Researcher: This site on a DUF4224 domain-containing protein mixes both charges with aromatic and aliphatic side chains, so an antibody Fv must cover greasy surface without stranding charged groups.

The target is: MSERLMTPEDLKRITGRVRYSKQAEWFMQMFGVEITRSFDGAPVMTWALYESLLARRAGLVEAGNDRSSTRKTKICSPFV

The starting Fv is: VH: EVQLVQSGAEVKKPGSSVKVSCKASGYRAILILVHWVRQAPGQSLEWIGYIQSLSRDTDYNQKFKNRATLTVDNPTNTAYMELSSLRSEDTAFYYCVNYFHSTDYWGQGTLVTVSS VL: DIQLTQSPSTLSASVGDRVTITCRASESIYYDGNNYLTWFQQKPGKAPKLLMYAASTLQSGVPSRFSGSGSGTEFTLTISSLQPDDFATYYCQQDYSSSWSFGQGTKVEVK

Predicted starting complex, target first:
Amino acid sequence: MSERLMTPEDLKRITGRVRYSKQAEWFMQMFGVEITRSFDGAPVMTWALYESLLARRAGLVEAGNDRSSTRKTKICSPFV
Amino acid sequence: EVQLVQSGAEVKKPGSSVKVSCKASGYRAILILVHWVRQAPGQSLEWIGYIQSLSRDTDYNQKFKNRATLTVDNPTNTAYMELSSLRSEDTAFYYCVNYFHSTDYWGQGTLVTVSS
Amino acid sequence: DIQLTQSPSTLSASVGDRVTITCRASESIYYDGNNYLTWFQQKPGKAPKLLMYAASTLQSGVPSRFSGSGSGTEFTLTISSLQPDDFATYYCQQDYSSSWSFGQGTKVEVK
């Protein structure tokens, strides 16, 4: 399937924020990942990647809790 | 097909509370960002508030801030809107709206009638 | 708080007419090339139906006789040739912030 990029509307609807930096902060808060940003600063996200992030977070909760008090930042890109 | 199915119509007395449910169903349907909107008969649409299903962040129209409570139950894919201290002017259709795969899905609406 | 004002409140028209509805926002709803303005159509007894988003982008399945224009604070919905199915009430809505607001509606009725 094509990895269709999220539009500005998609990102706004998911994060509830209009500003790109606030959207990136939202992804950091929710998933602990530093989202890849385009040249103009917009988060680079697809619906497939977003659903993958949701599944990963649900798996962490299902496994009974995070073990670590230290959270690692990861770069997240639909092109990896 | 993705659907939002709301609880049935309610008749309430002034001063009481109502809790409307909104369940997402269908292939891979999940709650993401749920808005609640109402429409009194013959009136325009009025925003009540939103809840982000993951973060549980909420915000409310100032008009409803002290009377409305939005919650979600992620295991059941169900959002709830509770409105307290009901008045006759709260008589309206109440709608939930969930954003999923670039589309806003509207529930069928729940008529809440407040009469003495 | 972003207020939306629609005009006219009521519009009488005949099939085939060109119909224009305006929506004015109390402050700009533009950010980085995008206008966060949505148009809905609503018929009696039914939930609102999305017509277009981002001021001018048609929702899938919406006839091409509907078009949107405008930027910043001033927006227009146009129906190029009114059809019987188009008699309804139309609402603009902003989602620039998470705090939504709606215009008061424009009823398009048979002349």

Modeller: Structures and binding changes alike are computed here, not measured. H: and L: mark the heavy and light chains, each numbered sequentially; target residues have no prefix. Every step modifies the baseline, the best design so far, and only improvements carry forward.

Researcher: What is the expected outcome of H:Y99->E with L:Y96->E?

Modeller: Probably greatly diminished binding. In the baseline, H:Y99 in CDR-H3 hydrogen-bonds to D10 and lies against D10, R13 and W47, while L:Y96 in CDR-L3 touches V18. The variant cannot be placed reliably. A carboxylate beside D10 may be repelled, but neither substitution is isolated.

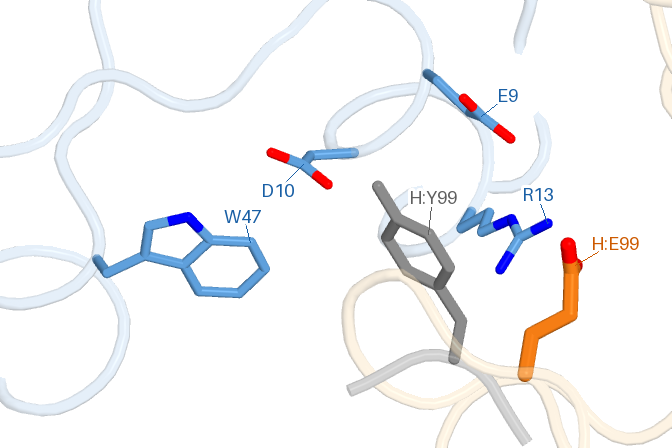
H:Y99->E near E9, D10, R13 and W47, with the old side chain gray, the new orange and target residues blue. Here and below, any dashes link polar atoms that lie close in one sampled model; the discussion ignores those that don't recur across predictions.

Researcher: What happens to binding with H:L33->E?

Modeller: It is predicted to get much weaker. This CDR-H1 leucine rests against R13. Glutamate might seem a natural partner for arginine, yet no dependable complex emerges, suggesting that nonpolar packing matters here.

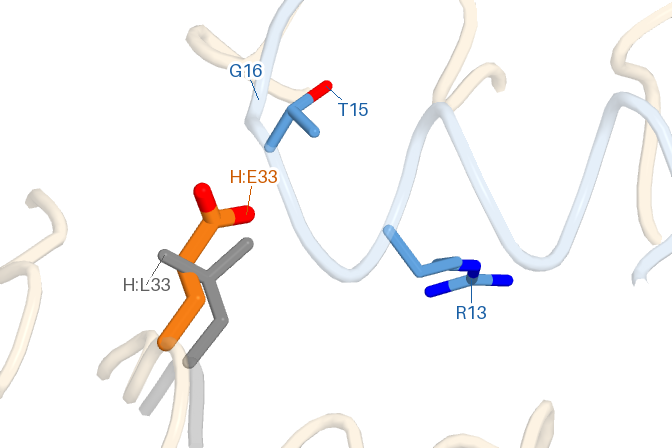
H:L33->E overlaid on the baseline pose, near R13, T15 and G16.

Researcher: Is H:Y99->R likely to make the binder stickier?

Modeller: No, likely far less sticky. Arginine could in principle pair with D10, but it removes the ring against W47 and brings positive charge toward R13. That is inference, since its placement is uncertain.

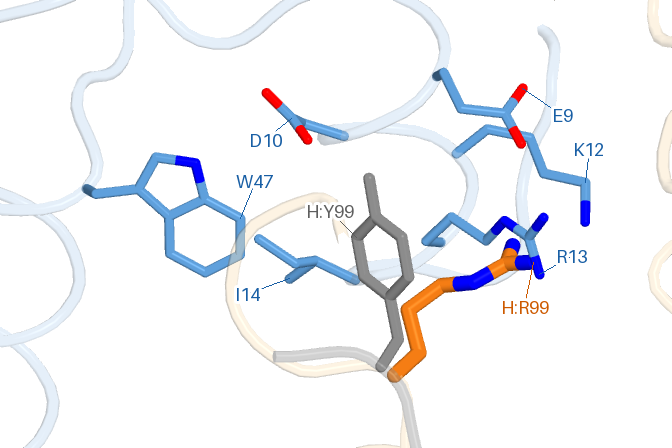
H:Y99->R overlaid on the baseline pose, near D10, R13 and W47.

Researcher: Does L:D32->V with L:Y36->N improve binding, or is it a liability?

Modeller: It's a predicted liability. In CDR-L1, L:D32 touches and hydrogen-bonds to Y20, and L:Y36 leans on K12. The new contacts are unresolved, but valine's side chain cannot make that bond and asparagine offers less surface, so either could contribute.

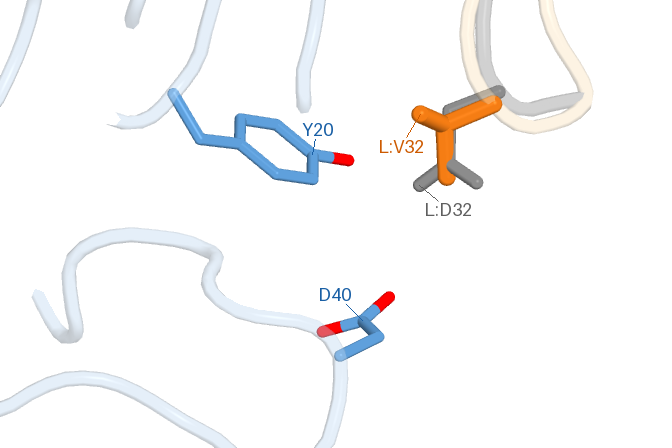
L:D32->V near Y20 and D40.

Researcher: Is H:Y99->M with H:H101->D bad news for binding?

Modeller: Yes, predicted binding suffers, and the geometry is uncertain. H:H101, also in CDR-H3, contacts W47 and hydrogen-bonds to E51. The pair removes both rings from W47, and aspartate may repel E51.

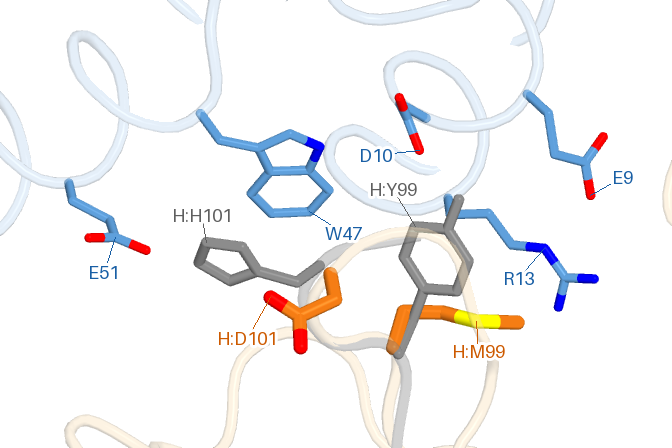
H:Y99->M and H:H101->D overlaid on the baseline pose, near D10, R13, W47 and E51.

Researcher: What outcome is expected for H:Y99->K?

Modeller: Probably sharply diminished binding, with no trustworthy arrangement to inspect. As with arginine, a flexible cation seems a poor replacement for a flat ring among D10, R13 and W47.

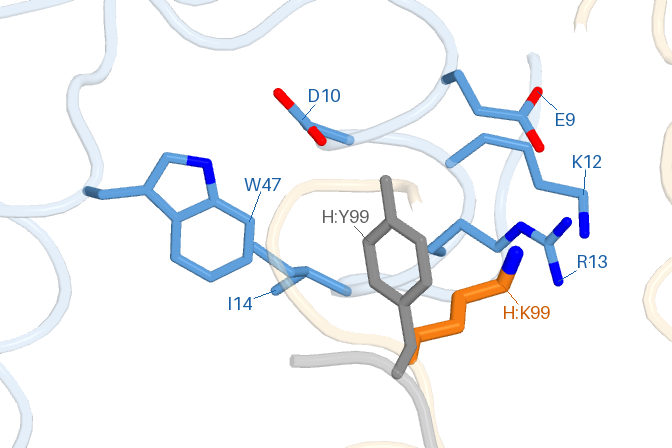
H:Y99->K overlaid on the baseline pose, near D10, R13 and W47.

Researcher: What happens if we go with L:Y96->M?

Modeller: Nothing really; predicted binding is roughly unchanged. Tyrosine sits against V18, whereas methionine only grazes K12 and V18. Nearby, L:Y31 loses its packing with Y20, and L:D32 is no longer close to the like-charged D40, possibly offsetting effects. The baseline keeps tyrosine.

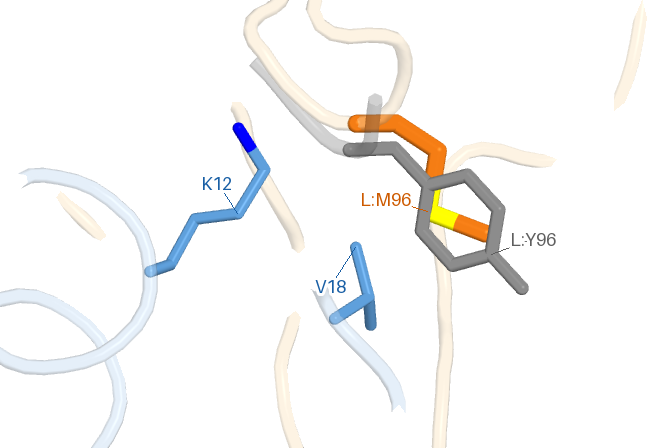
L:Y96->M near K12 and V18.

Researcher: Is H:Y99->F with L:Y31->E likely to be stickier?

Modeller: No, likely about the same. Phenylalanine gives up the D10 hydrogen bond but keeps the packing and adds I14. In CDR-L1, L:E31 retains V18 while losing R19 and Y20. The binder shifts, and H:Q52 loses its bond to the I14 backbone. At H:99 the ring seems more important than the hydroxyl, though paired effects could cancel. Neither substitution is kept.

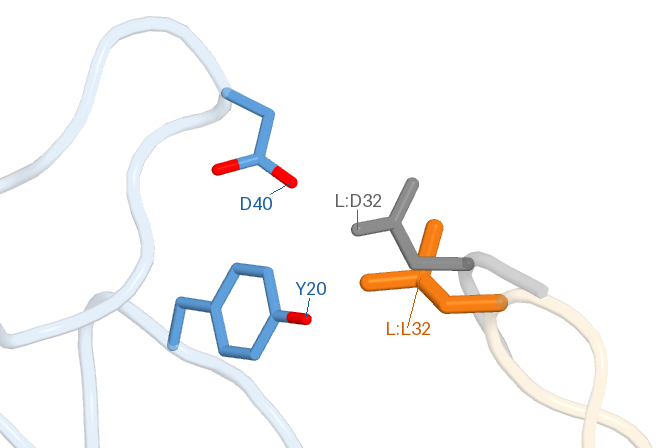
L:D32->L near Y20 and D40.

Researcher: Does H:I32->P with H:Q52->L spell bad news for binding?

Modeller: Yes, predicted binding suffers badly. H:I32 in CDR-H1 contacts I14; H:Q52 in CDR-H2 bonds to that residue's backbone and touches W26. The variant has no reliable placement. Proline may distort its loop and leucine cannot replace the amide's bond, but their shares are unknown.

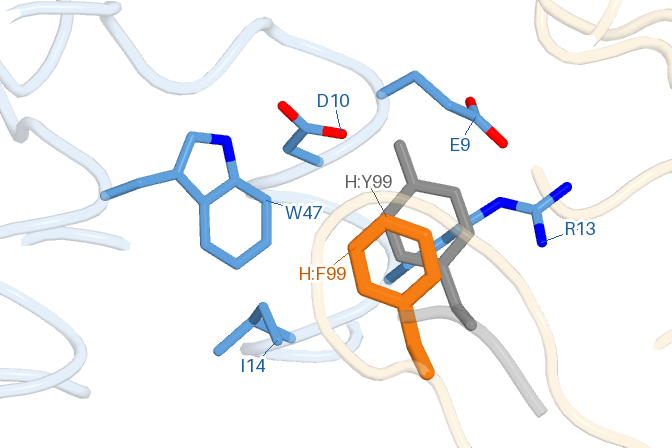
H:Y99->F near D10, R13, I14 and W47.

Researcher: Going back to the step just before the phenylalanine pair, does L:D32->L improve binding, or is it a liability?

Modeller: It's a liability in the predictions, with no clear bound structure. Leucine removes the charge near D40 but also the side chain's hydrogen bond to Y20. Together with the valine variant, this suggests the polar contact is worth keeping.

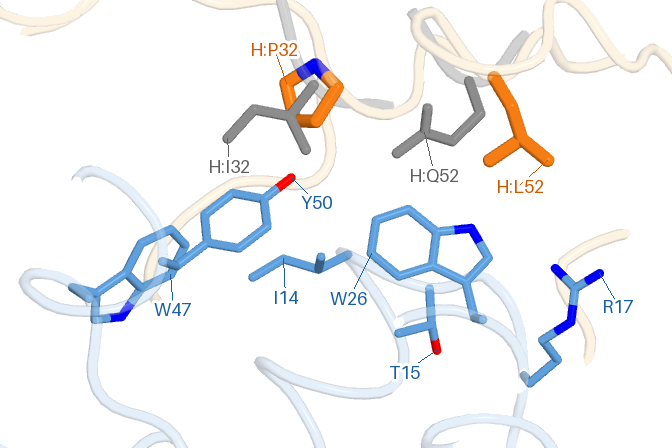
H:I32->P and H:Q52->L overlaid on the baseline pose, near I14 and W26.

Researcher: What is the expected outcome of H:S55->H with L:W100->L?

Modeller: Probably unchanged binding, so the baseline stands. Histidine keeps serine's CDR-H2 contact with M30, while leucine loses tryptophan's glancing CDR-L3 contact with R13. The binder shifts: H:Q52 leaves I14 and W26, perhaps compensated by a backbone hydrogen bond between H:L54 and R57.

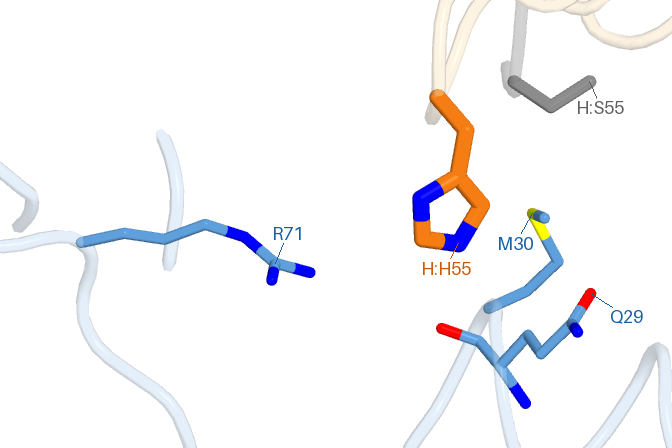
H:S55->H near Q29, M30 and R71.

Researcher: What happens to binding with H:H101->Y?

Modeller: It is predicted to improve. Tyrosine preserves the hydrogen bond to E51 and trades packing against W47 for M1 and E51. H:Y99 gains I14 and L:Y53 gains E9, although H:I32 and H:Q52 lose their I14 contacts. The longer ring may cover E51 better while still donating to it. This becomes the baseline.

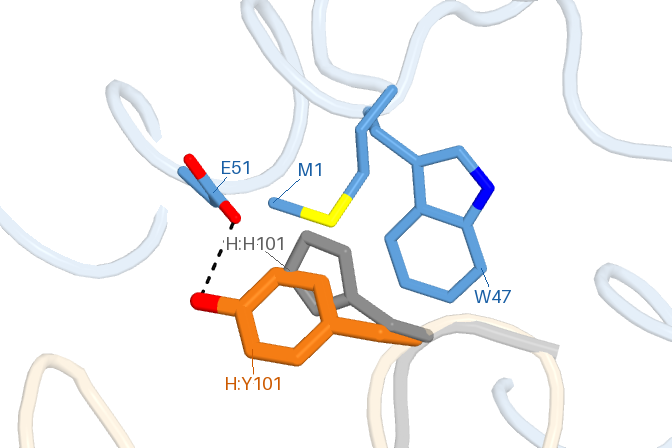
H:H101->Y near M1, W47 and E51.

Researcher: Is H:I32->T with H:D104->E likely to make it stickier?

Modeller: Yes, likely much stickier. H:I32, now against W26 and L54, becomes a threonine that only brushes R13. In CDR-H3, glutamate maintains aspartate's salt bridge to R13. H:Q52 regains its I14 bond, H:L54 regains target L54, and H:I30 moves from L54 to Y50. A smaller side chain and a longer acid may let the loops settle better, but neither earns the credit alone. Both join the baseline.

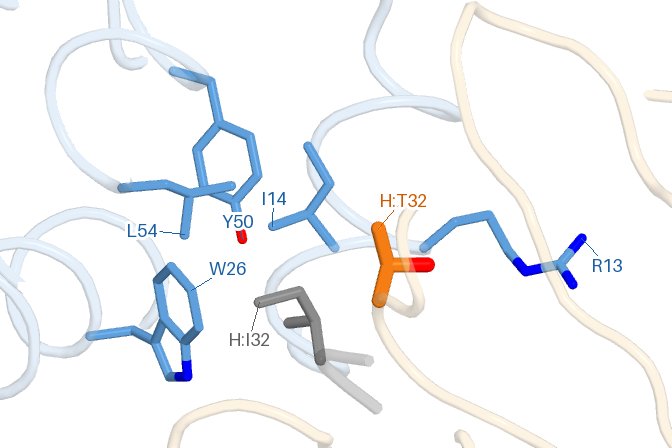
H:I32->T near R13, W26, Y50 and L54.

Researcher: Does H:T32->D with L:D95->G help, or is it a liability?

Modeller: It's a severe predicted liability. Aspartate gains a hydrogen bond to Y50, and glycine in CDR-L3 keeps the backbone bond to K12 while removing a like charge near E9. Those local changes don't explain the loss. The cause may be a shift of the binder that separates H:Q52 from I14 and W26, and H:I30 from Y50.

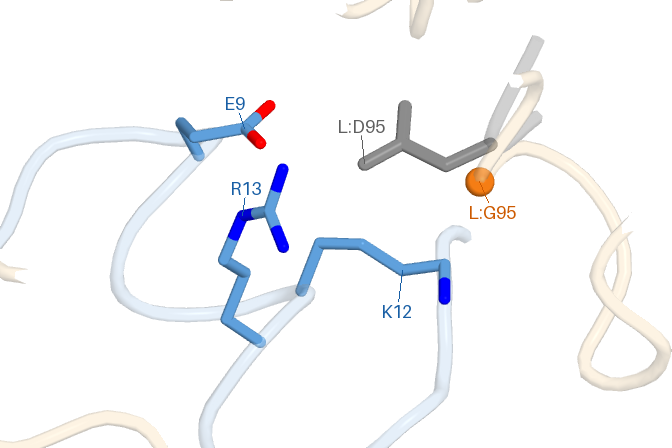
L:D95->G near E9, K12 and R13.

Researcher: Is H:F100->Y with H:E104->R bad news?

Modeller: Yes, modelled binding suffers heavily, and no convincing complex forms. H:F100 only skims W47, whereas H:E104 pairs with R13. Setting arginine against arginine is the likelier cause, though the added hydroxyl cannot be cleared.

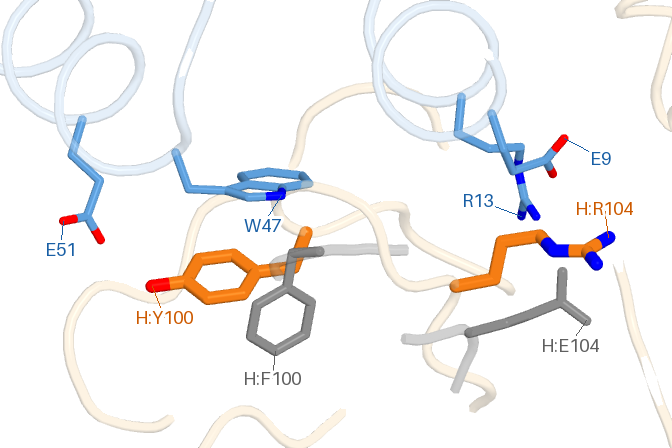
H:F100->Y and H:E104->R overlaid on the baseline pose, near R13 and W47.

Researcher: What should we expect from L:Y96->F?

Modeller: Probably unchanged binding. Either ring meets V18, so the hydroxyl appears dispensable, even though L:S98 loses a hydrogen bond to K12. Tyrosine stays.

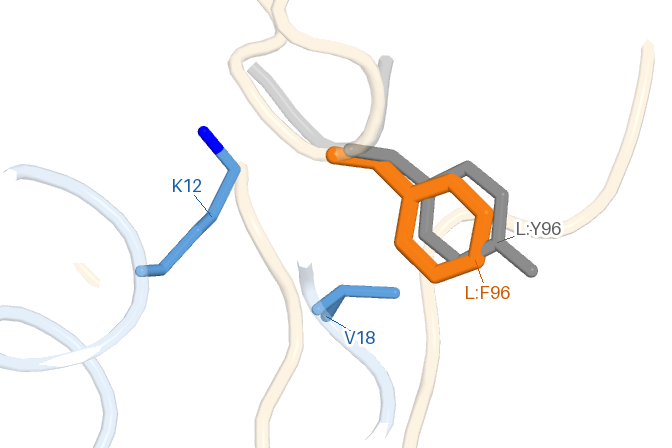
L:Y96->F near K12 and V18, with the old binder overlaid on the new pose.

Researcher: What happens with H:R28->K and L:Y36->F?

Modeller: Predicted binding gets much weaker. Yet lysine preserves the CDR-H1 salt bridge to E51, and phenylalanine still meets K12 and V18. H:I30 loses Y50 and H:S102 its bond to W47, but L:D95 gains a salt bridge to R13. The contacts don't account for so large a drop.

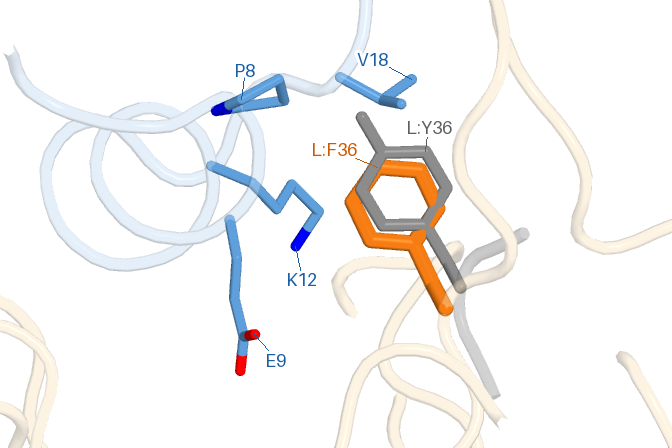
L:Y36->F near P8, E9, K12 and V18.

Researcher: Is H:L33->F likely to make the binder stickier?

Modeller: No, likely far less sticky. Leucine lightly borders R13 through G16; phenylalanine presses on T15 and G16. The binder moves, parting H:I30 from Y50, H:L54 from F31 and H:Y99 from E9. The ring is probably too bulky here.

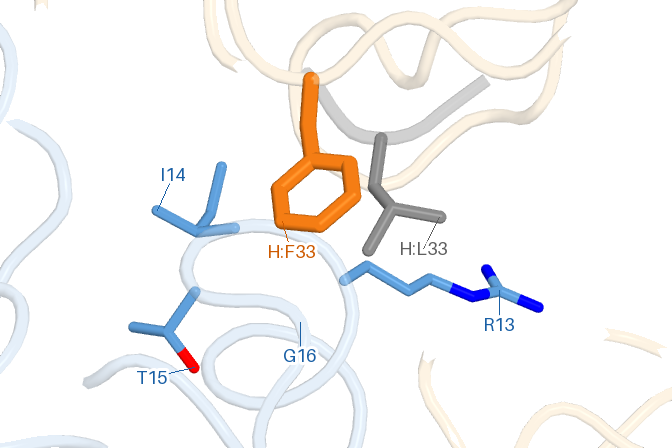
H:L33->F near R13, I14, T15 and G16.

Researcher: Which design comes out best overall?

Modeller: The one carrying H:I32->T, H:H101->Y and H:D104->E, with a confidently modelled interface and much better predicted binding than the start.

Its sequence is: VH: EVQLVQSGAEVKKPGSSVKVSCKASGYRAILTLVHWVRQAPGQSLEWIGYIQSLSRDTDYNQKFKNRATLTVDNPTNTAYMELSSLRSEDTAFYYCVNYFYSTEYWGQGTLVTVSS VL: DIQLTQSPSTLSASVGDRVTITCRASESIYYDGNNYLTWFQQKPGKAPKLLMYAASTLQSGVPSRFSGSGSGTEFTLTISSLQPDDFATYYCQQDYSSSWSFGQGTKVEVK

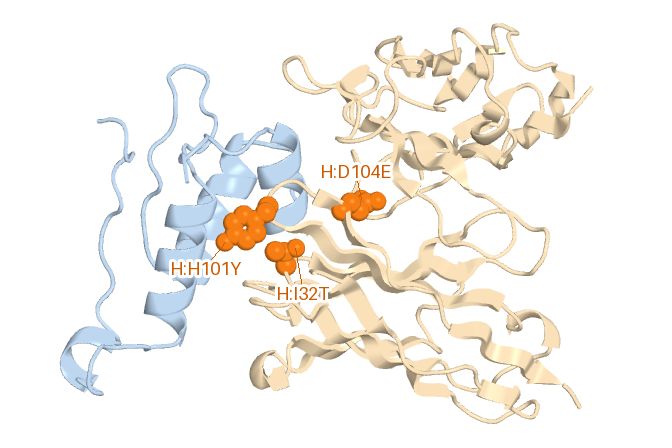
The final complex, with the target pale blue, the binder pale orange and the substituted side chains as orange spheres.

Researcher: What does this target want from a binder?

Modeller: The predictions favor a CDR-H3 with an aromatic ring at H:99 against D10, R13 and W47, tyrosine at H:101 bonding to E51, and an acid at H:104 facing R13, best as glutamate alongside threonine at H:32. Around these, H:R28 pairs with E51, H:Q52 bonds to the I14 backbone, H:L54 covers W26, M30 and F31, and L:D32 bonds to Y20. L:96 tolerates methionine or phenylalanine.

They disfavor charge at H:99, an acid or extra bulk at H:33, and aliphatic replacements at L:32. Paired substitutions also caution against reversing the H:104 charge, putting proline or aspartate at H:32, or assuming that conservative swaps at H:28 and L:36 are harmless.